Minibinder mutations against dephospho-CoA kinase

The target was dephospho-CoA kinase from Gammaproteobacteria.

Target sequence: MWTLGLTGGIGSGKSTVSALFQQLGITVVDADVVARQVVQPGTNGLAAIVSRHGRSLLLDDGSLNRAKLRDIIFADESEKQWLNALLHPLIRTEMFTQLEQAQSAYAILEAPLLFENSLDKYCQRTLLIDVPETVQISRTCARDNITEQQAQAILKAQMSRQDKVAKANDIISNAGVIADLSAKVSLYHQNYLHLANLHSR

Starting binder sequence: MRRRFSEDFEDLSEEELRRRFEEDERELYRRIREALGLESESEAEALFRRYLNGDASVTRYSKLLFRLFEGEFGGFWWPILVILRP

In silico complex, binder last:
């Protein structure tokens, strides 16, 4: 499956662009959703966690007791390593399964930390939803009721905007109005349809 | 510096994985201290552990603390971060 990686920093409006591609009939696989899915009730991921730590890792409804798991892994470095080694291949397999099962002409792998997690390696092309840092800060402050200093701290903890721009194949600016954004998405969508067809899916 | 999601952990020794986690923890507590104006990194650690335990006294900071955690741990430790989100 020809796969577009879709990303954007905090406050970029990546979810708005994702919704526009979905309206065009494109399957979107959300990497964070997949990560949670691999430890849902009935999964091998949850079974392995329970086998290692016991049934205290289950809540009454059969779901993962995340508070208990947090206590275990933050008390013991080897348990952090074990859990990470369990989850990486499970998530990778499930992401590929969902991308290959997509019924659209191409599929999107959506992740807020696409580049930071090296998920771009699984994509044929990447699209960054970009806004100036001042817009990121103001949108984040307004949405989350935090100070500018706190919003700045979040930005500093992520890959820089400059580095993301350098890594991305395509960039859509979302500093303007929604009508301009929809037109840009439609234009890139036509190009991605063409690229996916050349890939001979 | 970059962190890789896929096979990075399979290529690293237990000692290197421990070192990476400890570096990320130190940087996380430094960023929390600065963002909240705390006096020490020990205070930042105590606050972060209360957040992880779902302590209501730090609920107002939950989005900020998660985003700082995501920024420092989102590379190699990303799966743990996502499944442990309060």
């Amino acid at each position: 499956m020809w796969t577009l990686g879709l990303t954007g920093g905090i406050g970029s409006g990546k979810s708005t662009v994702s919704a526009l591609f979905q309206q065009l009939g494109i399957t979107v696989v959300d990497a964070d959703v997949v990560a949670r899915q691999v430890v849902q009730p009935g999964t091998n991921g949850l079974a392995a966690i329970v086998s290692r730590h016991g049934r205290s890792l289950l809540l009454d409804d059969g779901s993962l007791n995340r508070a208990k798991l947090r206590d275990i892994i933050f008390a013991d470095e080897s348990e952090k390593q074990w859990l990470n080694a369990l989850l990486h291949p499970l998530i990778r397999t499930e992401m590929f399964t969902q991308l290959e099962q997509a019924q659209s002409a191409y599929a999107i792998l959506e992740a807020p930390l696409l580049f930071e997690n090296s998920l771009d390696k699984y994509c044929q092309r990447t699209l960054l939803i970009d806004v100036p840092e001042t817009v990121q800060i103001s949108r984040t402050c307004a949405r989350d009721n935090i100070t500018e200093q706190q919003a700045q701290a979040i930005l500093k903890a992520q890959m820089s905007r400059q580095d993301k721009v350098a890594k991305a194949n395509d960039i859509i600016s979302n500093a303007g109005v929604i009508a301009d954004l929809s037109a840009k998405v439609s234009l890139y969508h036509q190009n991605y349809l063409h690229l996916a067809n050349l890939h001979s899916r | 510096m970059r962190r890789r999601f896929s096979e990075d952990f399979e290529d690293l020794s237990e000692e290197e994985l421990r070192r990476r986690f400890e570096e990320d923890e130190r940087e996380l507590y430094r960023r929390i201290r600065e963002a909240l104006g705390l006096e020490s990194e020990s205070e930042a650690e105590a606050l972060f552990r209360r957040y992880l335990n779902g302590d209501a006294s730090v609920t107002r900071y939950s989005k900020l603390l998660f985003r700082l955690f995501e920024g420092e741990f989102g590379g190699f430790w990303w799966p743990i971060l996502v499944i442990l989100r309060p």

All structures, and the effects of mutations inferred from them, were computed rather than measured.

Design 1 introduced F21Y and was about as good a predicted binder as the starting sequence, which remained the reference. In the binder's first helix, Phe21 lay against target Glu77 and Lys80, whereas tyrosine kept only Lys80. The added hydroxyl brought no evident benefit.

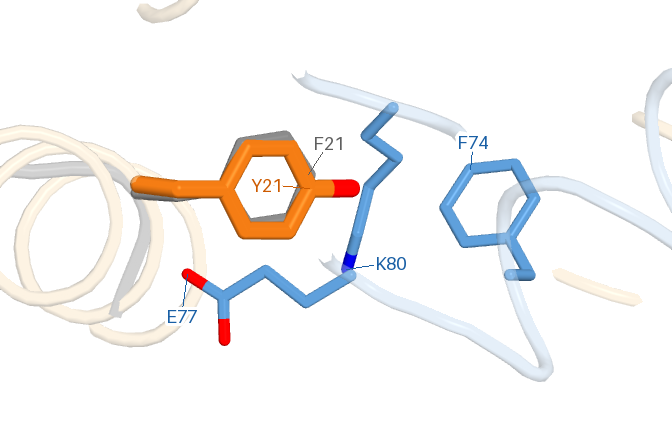
F21Y, with the old side chain in gray, the new one in orange, and target Phe74, Glu77 and Lys80 in blue. Only one of the repeated predictions is pictured each time, with dashes for its possible hydrogen bonds; a bond that most other predictions lack is treated as absent in the text.

Design 2 combined L64H and P79L and was disfavored by the calculation. In the reference's third helix, Leu64 rested on target Gln150 and Ile154, and Pro79 on target Leu87, His88 and Ile91. The mutant could not be placed reliably on the target, so its contacts offered no explanation, and neither mutation was kept.

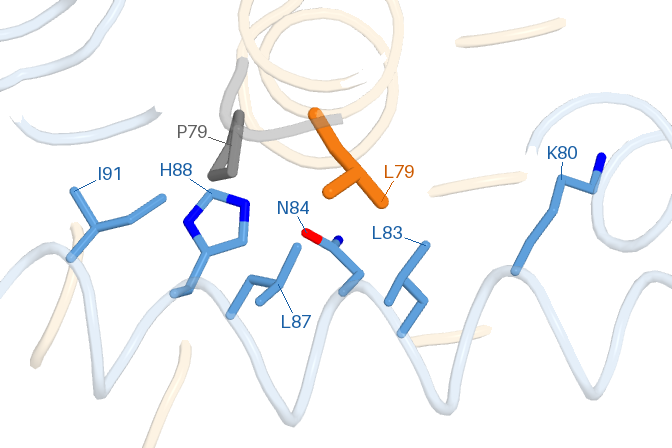
P79L near target Asn84, Leu87, His88 and Ile91.

Design 3, E34A with L68Y, left predicted affinity essentially unchanged and was set aside. Binder Glu34 had only grazed target Gln149, and alanine made no lasting contact. Binder Leu68 touched target Ala153 and Ile154, while the longer tyrosine reached Ile10, Ile154 and Gln158 and hydrogen-bonded to Thr140. The binder shifted, gaining some contacts and losing others, which may have balanced out.

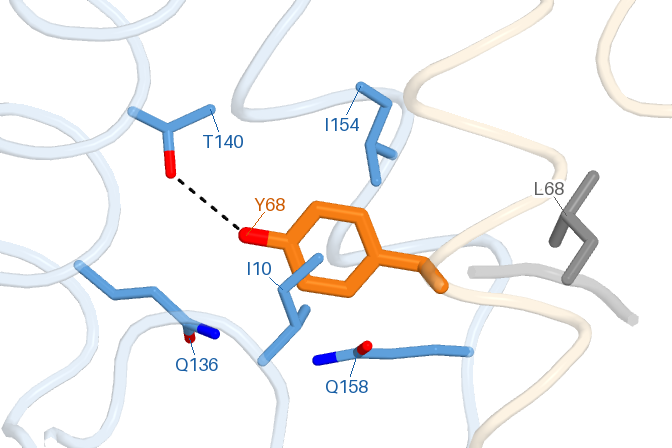
L68Y with target Ile10, Thr140, Ile154 and Gln158, the old binder superimposed on the new pose.

Design 4 carried G75R, which the calculation neither favored nor disfavored. The backbone hydrogen bond from this third-helix position moved from target Asn117 to His88, and binder Phe76 settled against that histidine. The arginine formed no salt bridge, and the reference stayed as it was.

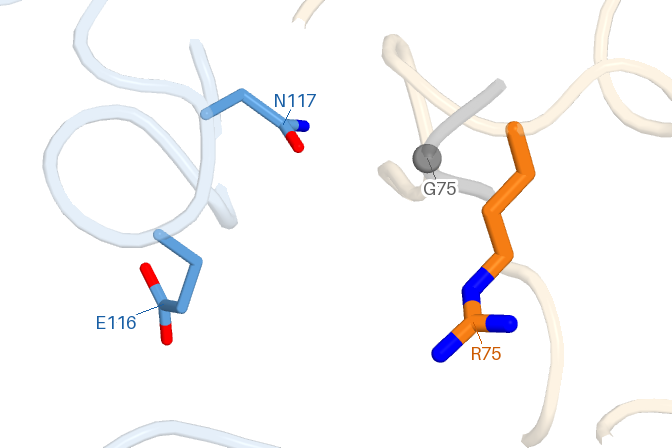
G75R beside target Glu116 and Asn117.

Design 5, L17R, was a better predicted binder and became the reference. Leu17, in the binder's first helix, had brushed target Gln81, and arginine made similarly faint contact with target Ala85. A charged side chain may have suited the rim of the interface better than a hydrophobic one, but the contacts did not explain the gain.

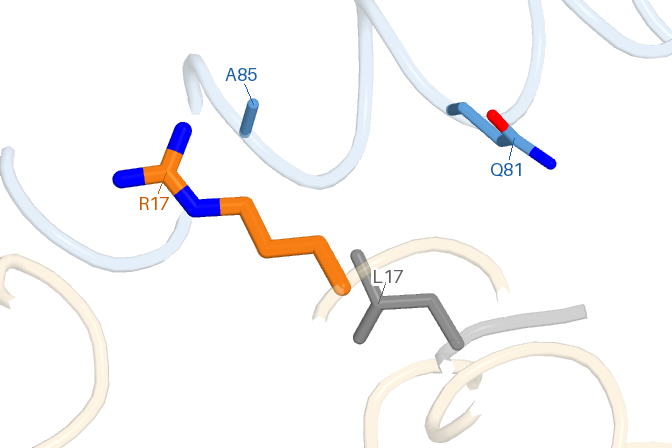
L17R near target Gln81 and Ala85.

Design 6 brought together R4Q, F9T and I83W, a combination expected to reduce affinity. In the binder's opening loop, Gln4 lost the hydrogen bond that arginine made to the backbone of target Glu116, and Thr9 gave up phenylalanine's packing on target Asn84, Ala85 and His88. In the third helix, Trp83 kept isoleucine's contacts with target Val39 and Leu87 and extended to Leu64. The loop's losses may have outweighed that extra packing, although no mutation was isolated. All were dropped.

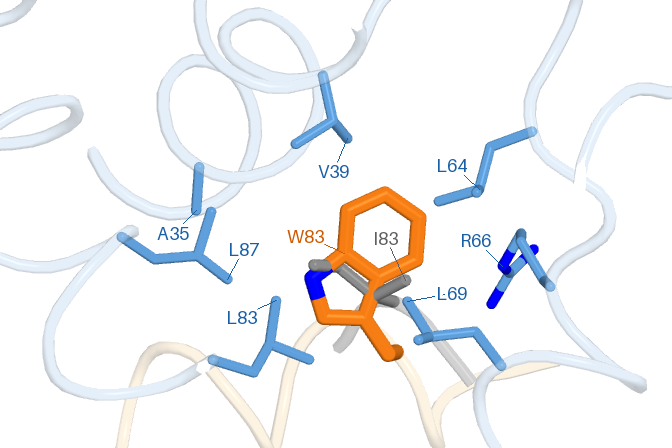
I83W among target Val39, Leu64, Arg66 and Leu87.

Design 7 paired F9D with G74M and was a poorer predicted binder than the reference, which was retained. Binder Gly74 had scarcely met target Asn117, while methionine reached target Leu113 and Gln158. Binder Asp9, however, left the surface around target His88 that phenylalanine had covered. As in design 6, this suggested that a small polar residue could not replace the ring, though the methionine could also have been responsible.

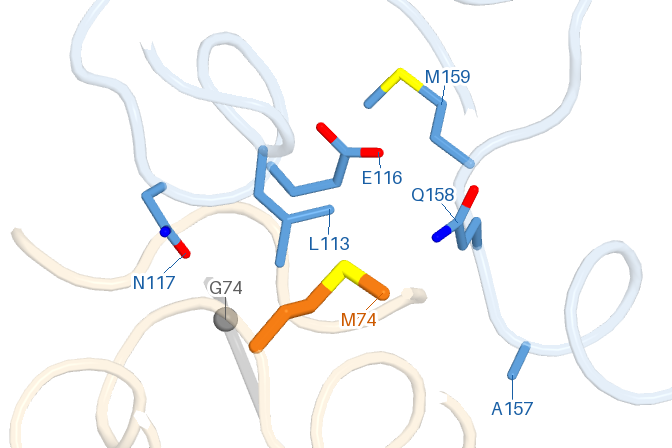
G74M with target Leu113, Asn117 and Gln158, the old binder superimposed on the new pose.

Design 8, with L52A, E72T and F73M, was strongly favored by the calculation, and all three mutations were carried forward. In the binder's second helix, Ala52 still touched target Phe74 but lacked leucine's backbone hydrogen bond to target Arg70. Binder Phe48 now met Phe74 too, perhaps because alanine left it room. In the third helix, Thr72 lost glutamate's contact with target Leu113, and Met73 lost phenylalanine's contacts with target Ile91, Met95 and Leu119. These local losses did not account for so large a gain. The binder may have seated more comfortably overall, but no single mutation could be credited.

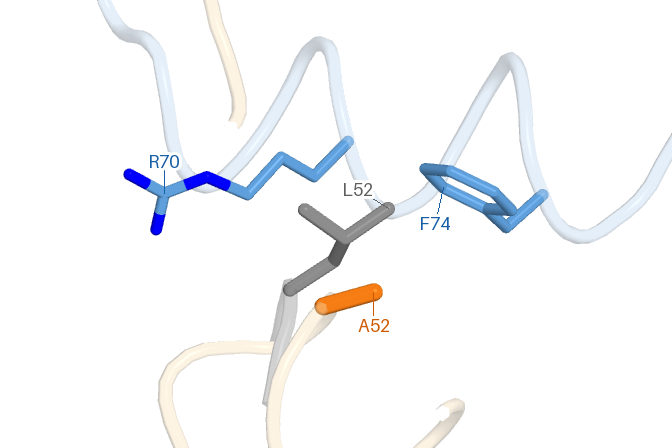
L52A beside target Arg70 and Phe74.

Design 9 introduced I83V, with no appreciable effect on predicted binding. Like the binder's isoleucine, valine lay against target Leu69 and Arg70 and made a backbone hydrogen bond to the latter. The extra carbon seemed dispensable, but the reference kept Ile83.

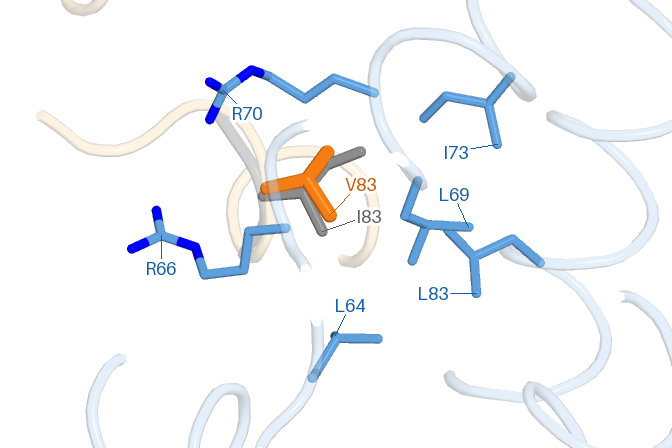
I83V near target Arg66, Leu69, Arg70 and Ile73.

Design 10 combined R49F, L64F and E70T and gave a poorer predicted binder. Binder Arg49 had hydrogen-bonded to the backbone of target Phe74, which a phenylalanine side chain cannot do, and the ring instead lay on target Arg70, Asp71 and Phe74. Binder Phe64 kept target Ile154 but exchanged Gln150 for Thr140, Asp144 and Ile146. Binder Thr70 hardly reached target Leu113, where glutamate had packed. The binder shifted, possibly to accommodate the rings, and the set was discarded.

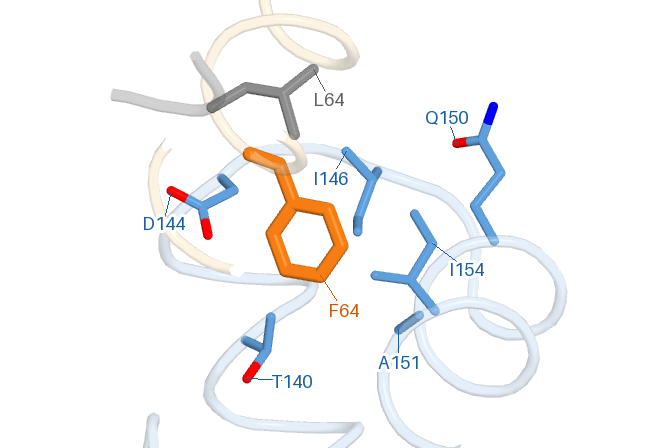
L64F among target Thr140, Asp144, Ile146, Gln150 and Ile154.

Design 11, F9W alone, was about level with the reference in the calculation and did not replace it. Tryptophan covered target Asn84, Ala85 and His88 just as phenylalanine had, consistent with a surface that accepted either aromatic ring. Elsewhere, binder Arg31 gained a hydrogen bond to the backbone of target Lys156.

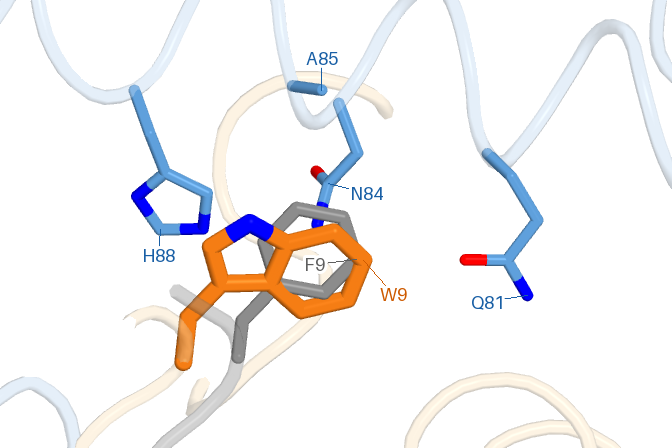
F9W against target Asn84, Ala85 and His88.

Design 12 joined F9W to A35V and was expected to enhance affinity, so it became the reference. Binder Trp9 and Arg31 behaved as in design 11. In the first helix, Ala35 had only skimmed target Gln150 and Ala153, whereas valine packed against both. Since F9W alone was neutral, the gain probably came from valine filling a small gap, at least in the presence of Trp9.

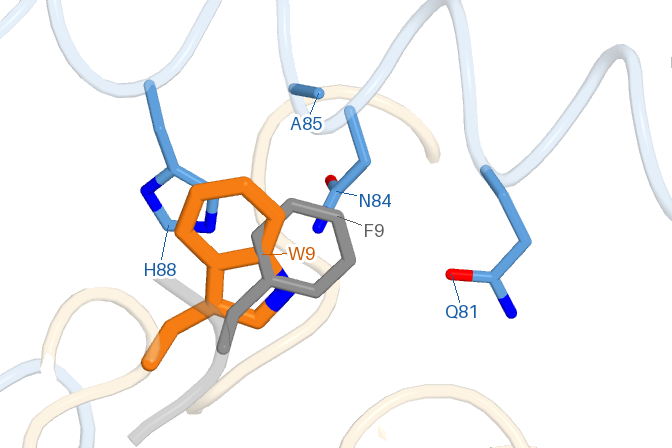
F9W with target Gln81, Asn84, Ala85 and His88.

Design 13, E25Y with L84Q, was a far poorer predicted binder and was rejected. Tyrosine removed the binder's negative charge near target Glu77 and lay against target Phe74 and Lys80. At the end of the third helix, Leu84 had rested on Phe74, but glutamine found no stable partner. Nearby, binder Phe76 lost its backbone hydrogen bond to target His88, and binder Trp78 parted from target Met95. Losing the hydrophobic leucine may have loosened this segment, although the bulky tyrosine could also have displaced it.

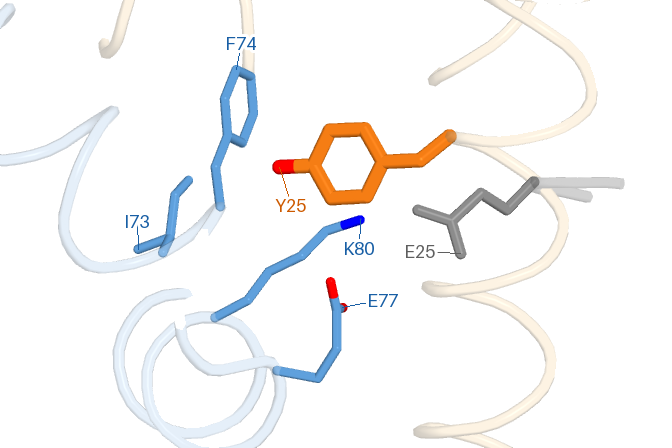
E25Y near target Phe74, Glu77 and Lys80.

Design 14 carried L64V and E70Y, and the calculation disfavored it. The binder's shorter Val64 kept target Gln150 but traded Ile154 for Ile146. Binder Tyr70 stayed on target Leu113 and added a hydrogen bond to Asp32, which lost its salt bridge with binder Arg85. The bond from binder Arg31 to target Lys156 also disappeared. Either poorer packing or competition for Asp32 could have been the cause, and the reference stood.

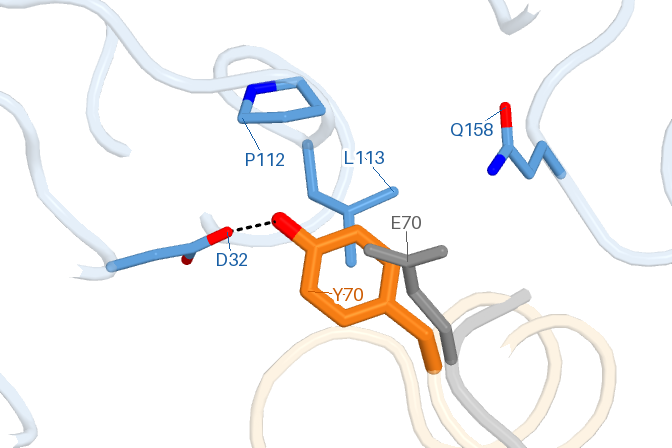
E70Y beside target Asp32, Pro112 and Leu113.

Design 15, F21Y with P79K, was expected to reduce affinity and was not adopted. Binder Tyr21 again kept target Lys80 and lost Glu77. Binder Lys79 retained proline's contacts with target Leu87, His88 and Ile91, but not Asn84. It hydrogen-bonded to His88, while the backbone bond from binder Phe76 to that residue was lost. Because F21Y had been neutral in an earlier background, lysine was the likelier cause, placing a charge on a largely hydrophobic patch and removing proline's backbone constraint.

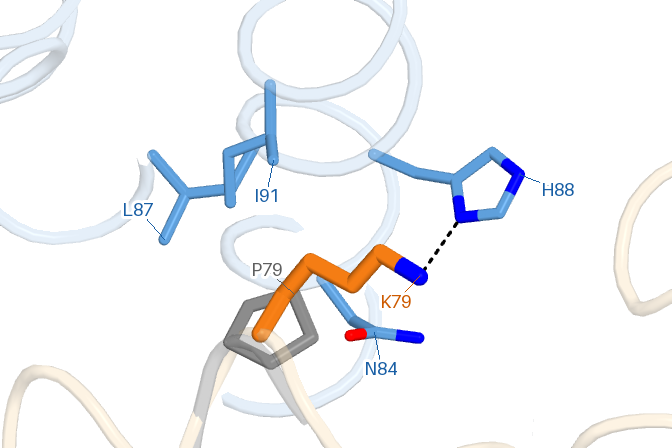
P79K among target Asn84, Leu87, His88 and Ile91.

Design 16 combined R18E, V35A and E70Y and was a poorer predicted binder, leaving the reference in place. Binder residue 18 only grazed target Gln81 with either charge. Returning to Ala35 gave up valine's packing on target Gln150 and Ala153. Binder Tyr70 touched target Pro112 and Leu113 and again bonded to Asp32, while the salt bridge from binder Arg85 again vanished. Both losses echoed earlier designs, but their effects could not be separated.

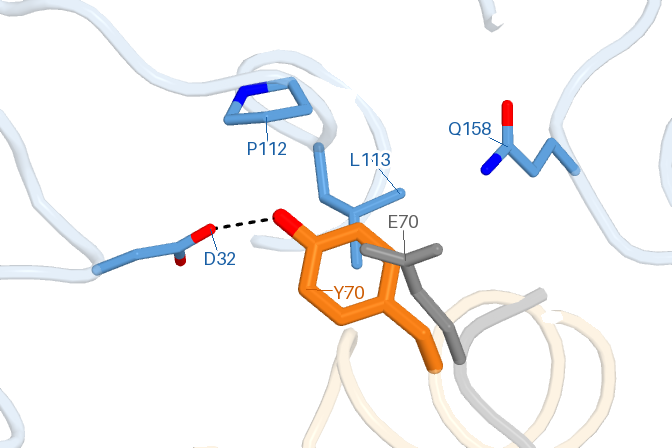
E70Y with target Asp32, Pro112, Leu113 and Gln158.

Design 12 was the best overall and a far better predicted binder than the start, with a confidently modelled interface. It carried F9W, L17R, A35V, L52A, E72T and F73M.

Final binder sequence: MRRRFSEDWEDLSEEERRRRFEEDERELYRRIREVLGLESESEAEALFRRYANGDASVTRYSKLLFRLFEGTMGGFWWPILVILRP

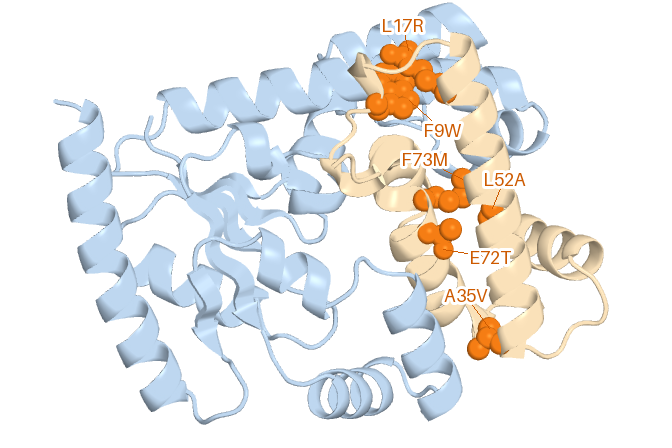
The final complex, with the target in pale blue, the binder in pale orange and the mutated side chains as orange spheres.

The predictions favored an interface built around the binder's third helix. There, Trp78 and Pro79 covered the hydrophobic patch around target Ile91, a branched aliphatic residue at 83 met target Leu69 and Arg70, and Leu84 met target Phe74. Binder Leu64 and Leu68 held target Ile154. Beyond that helix, the favored binder had an aromatic ring at 9 against target His88, valine at 35 against target Ala153, and arginine at 17, along with Ala52, Thr72 and Met73 as a set. Polar links ran from binder Arg31 and Arg49 to the target backbone, from the backbone of binder Phe76 to target His88, and from binder Arg85 to target Asp32.

The calculations argued against small polar residues at binder position 9, replacing Leu64, Glu70 or Pro79, and especially pairing Tyr25 with Gln84, although all these warnings came from combined mutations. Larger side chains often added contacts without improving predicted affinity, so the results favored modestly filling gaps while preserving the existing packing and polar links.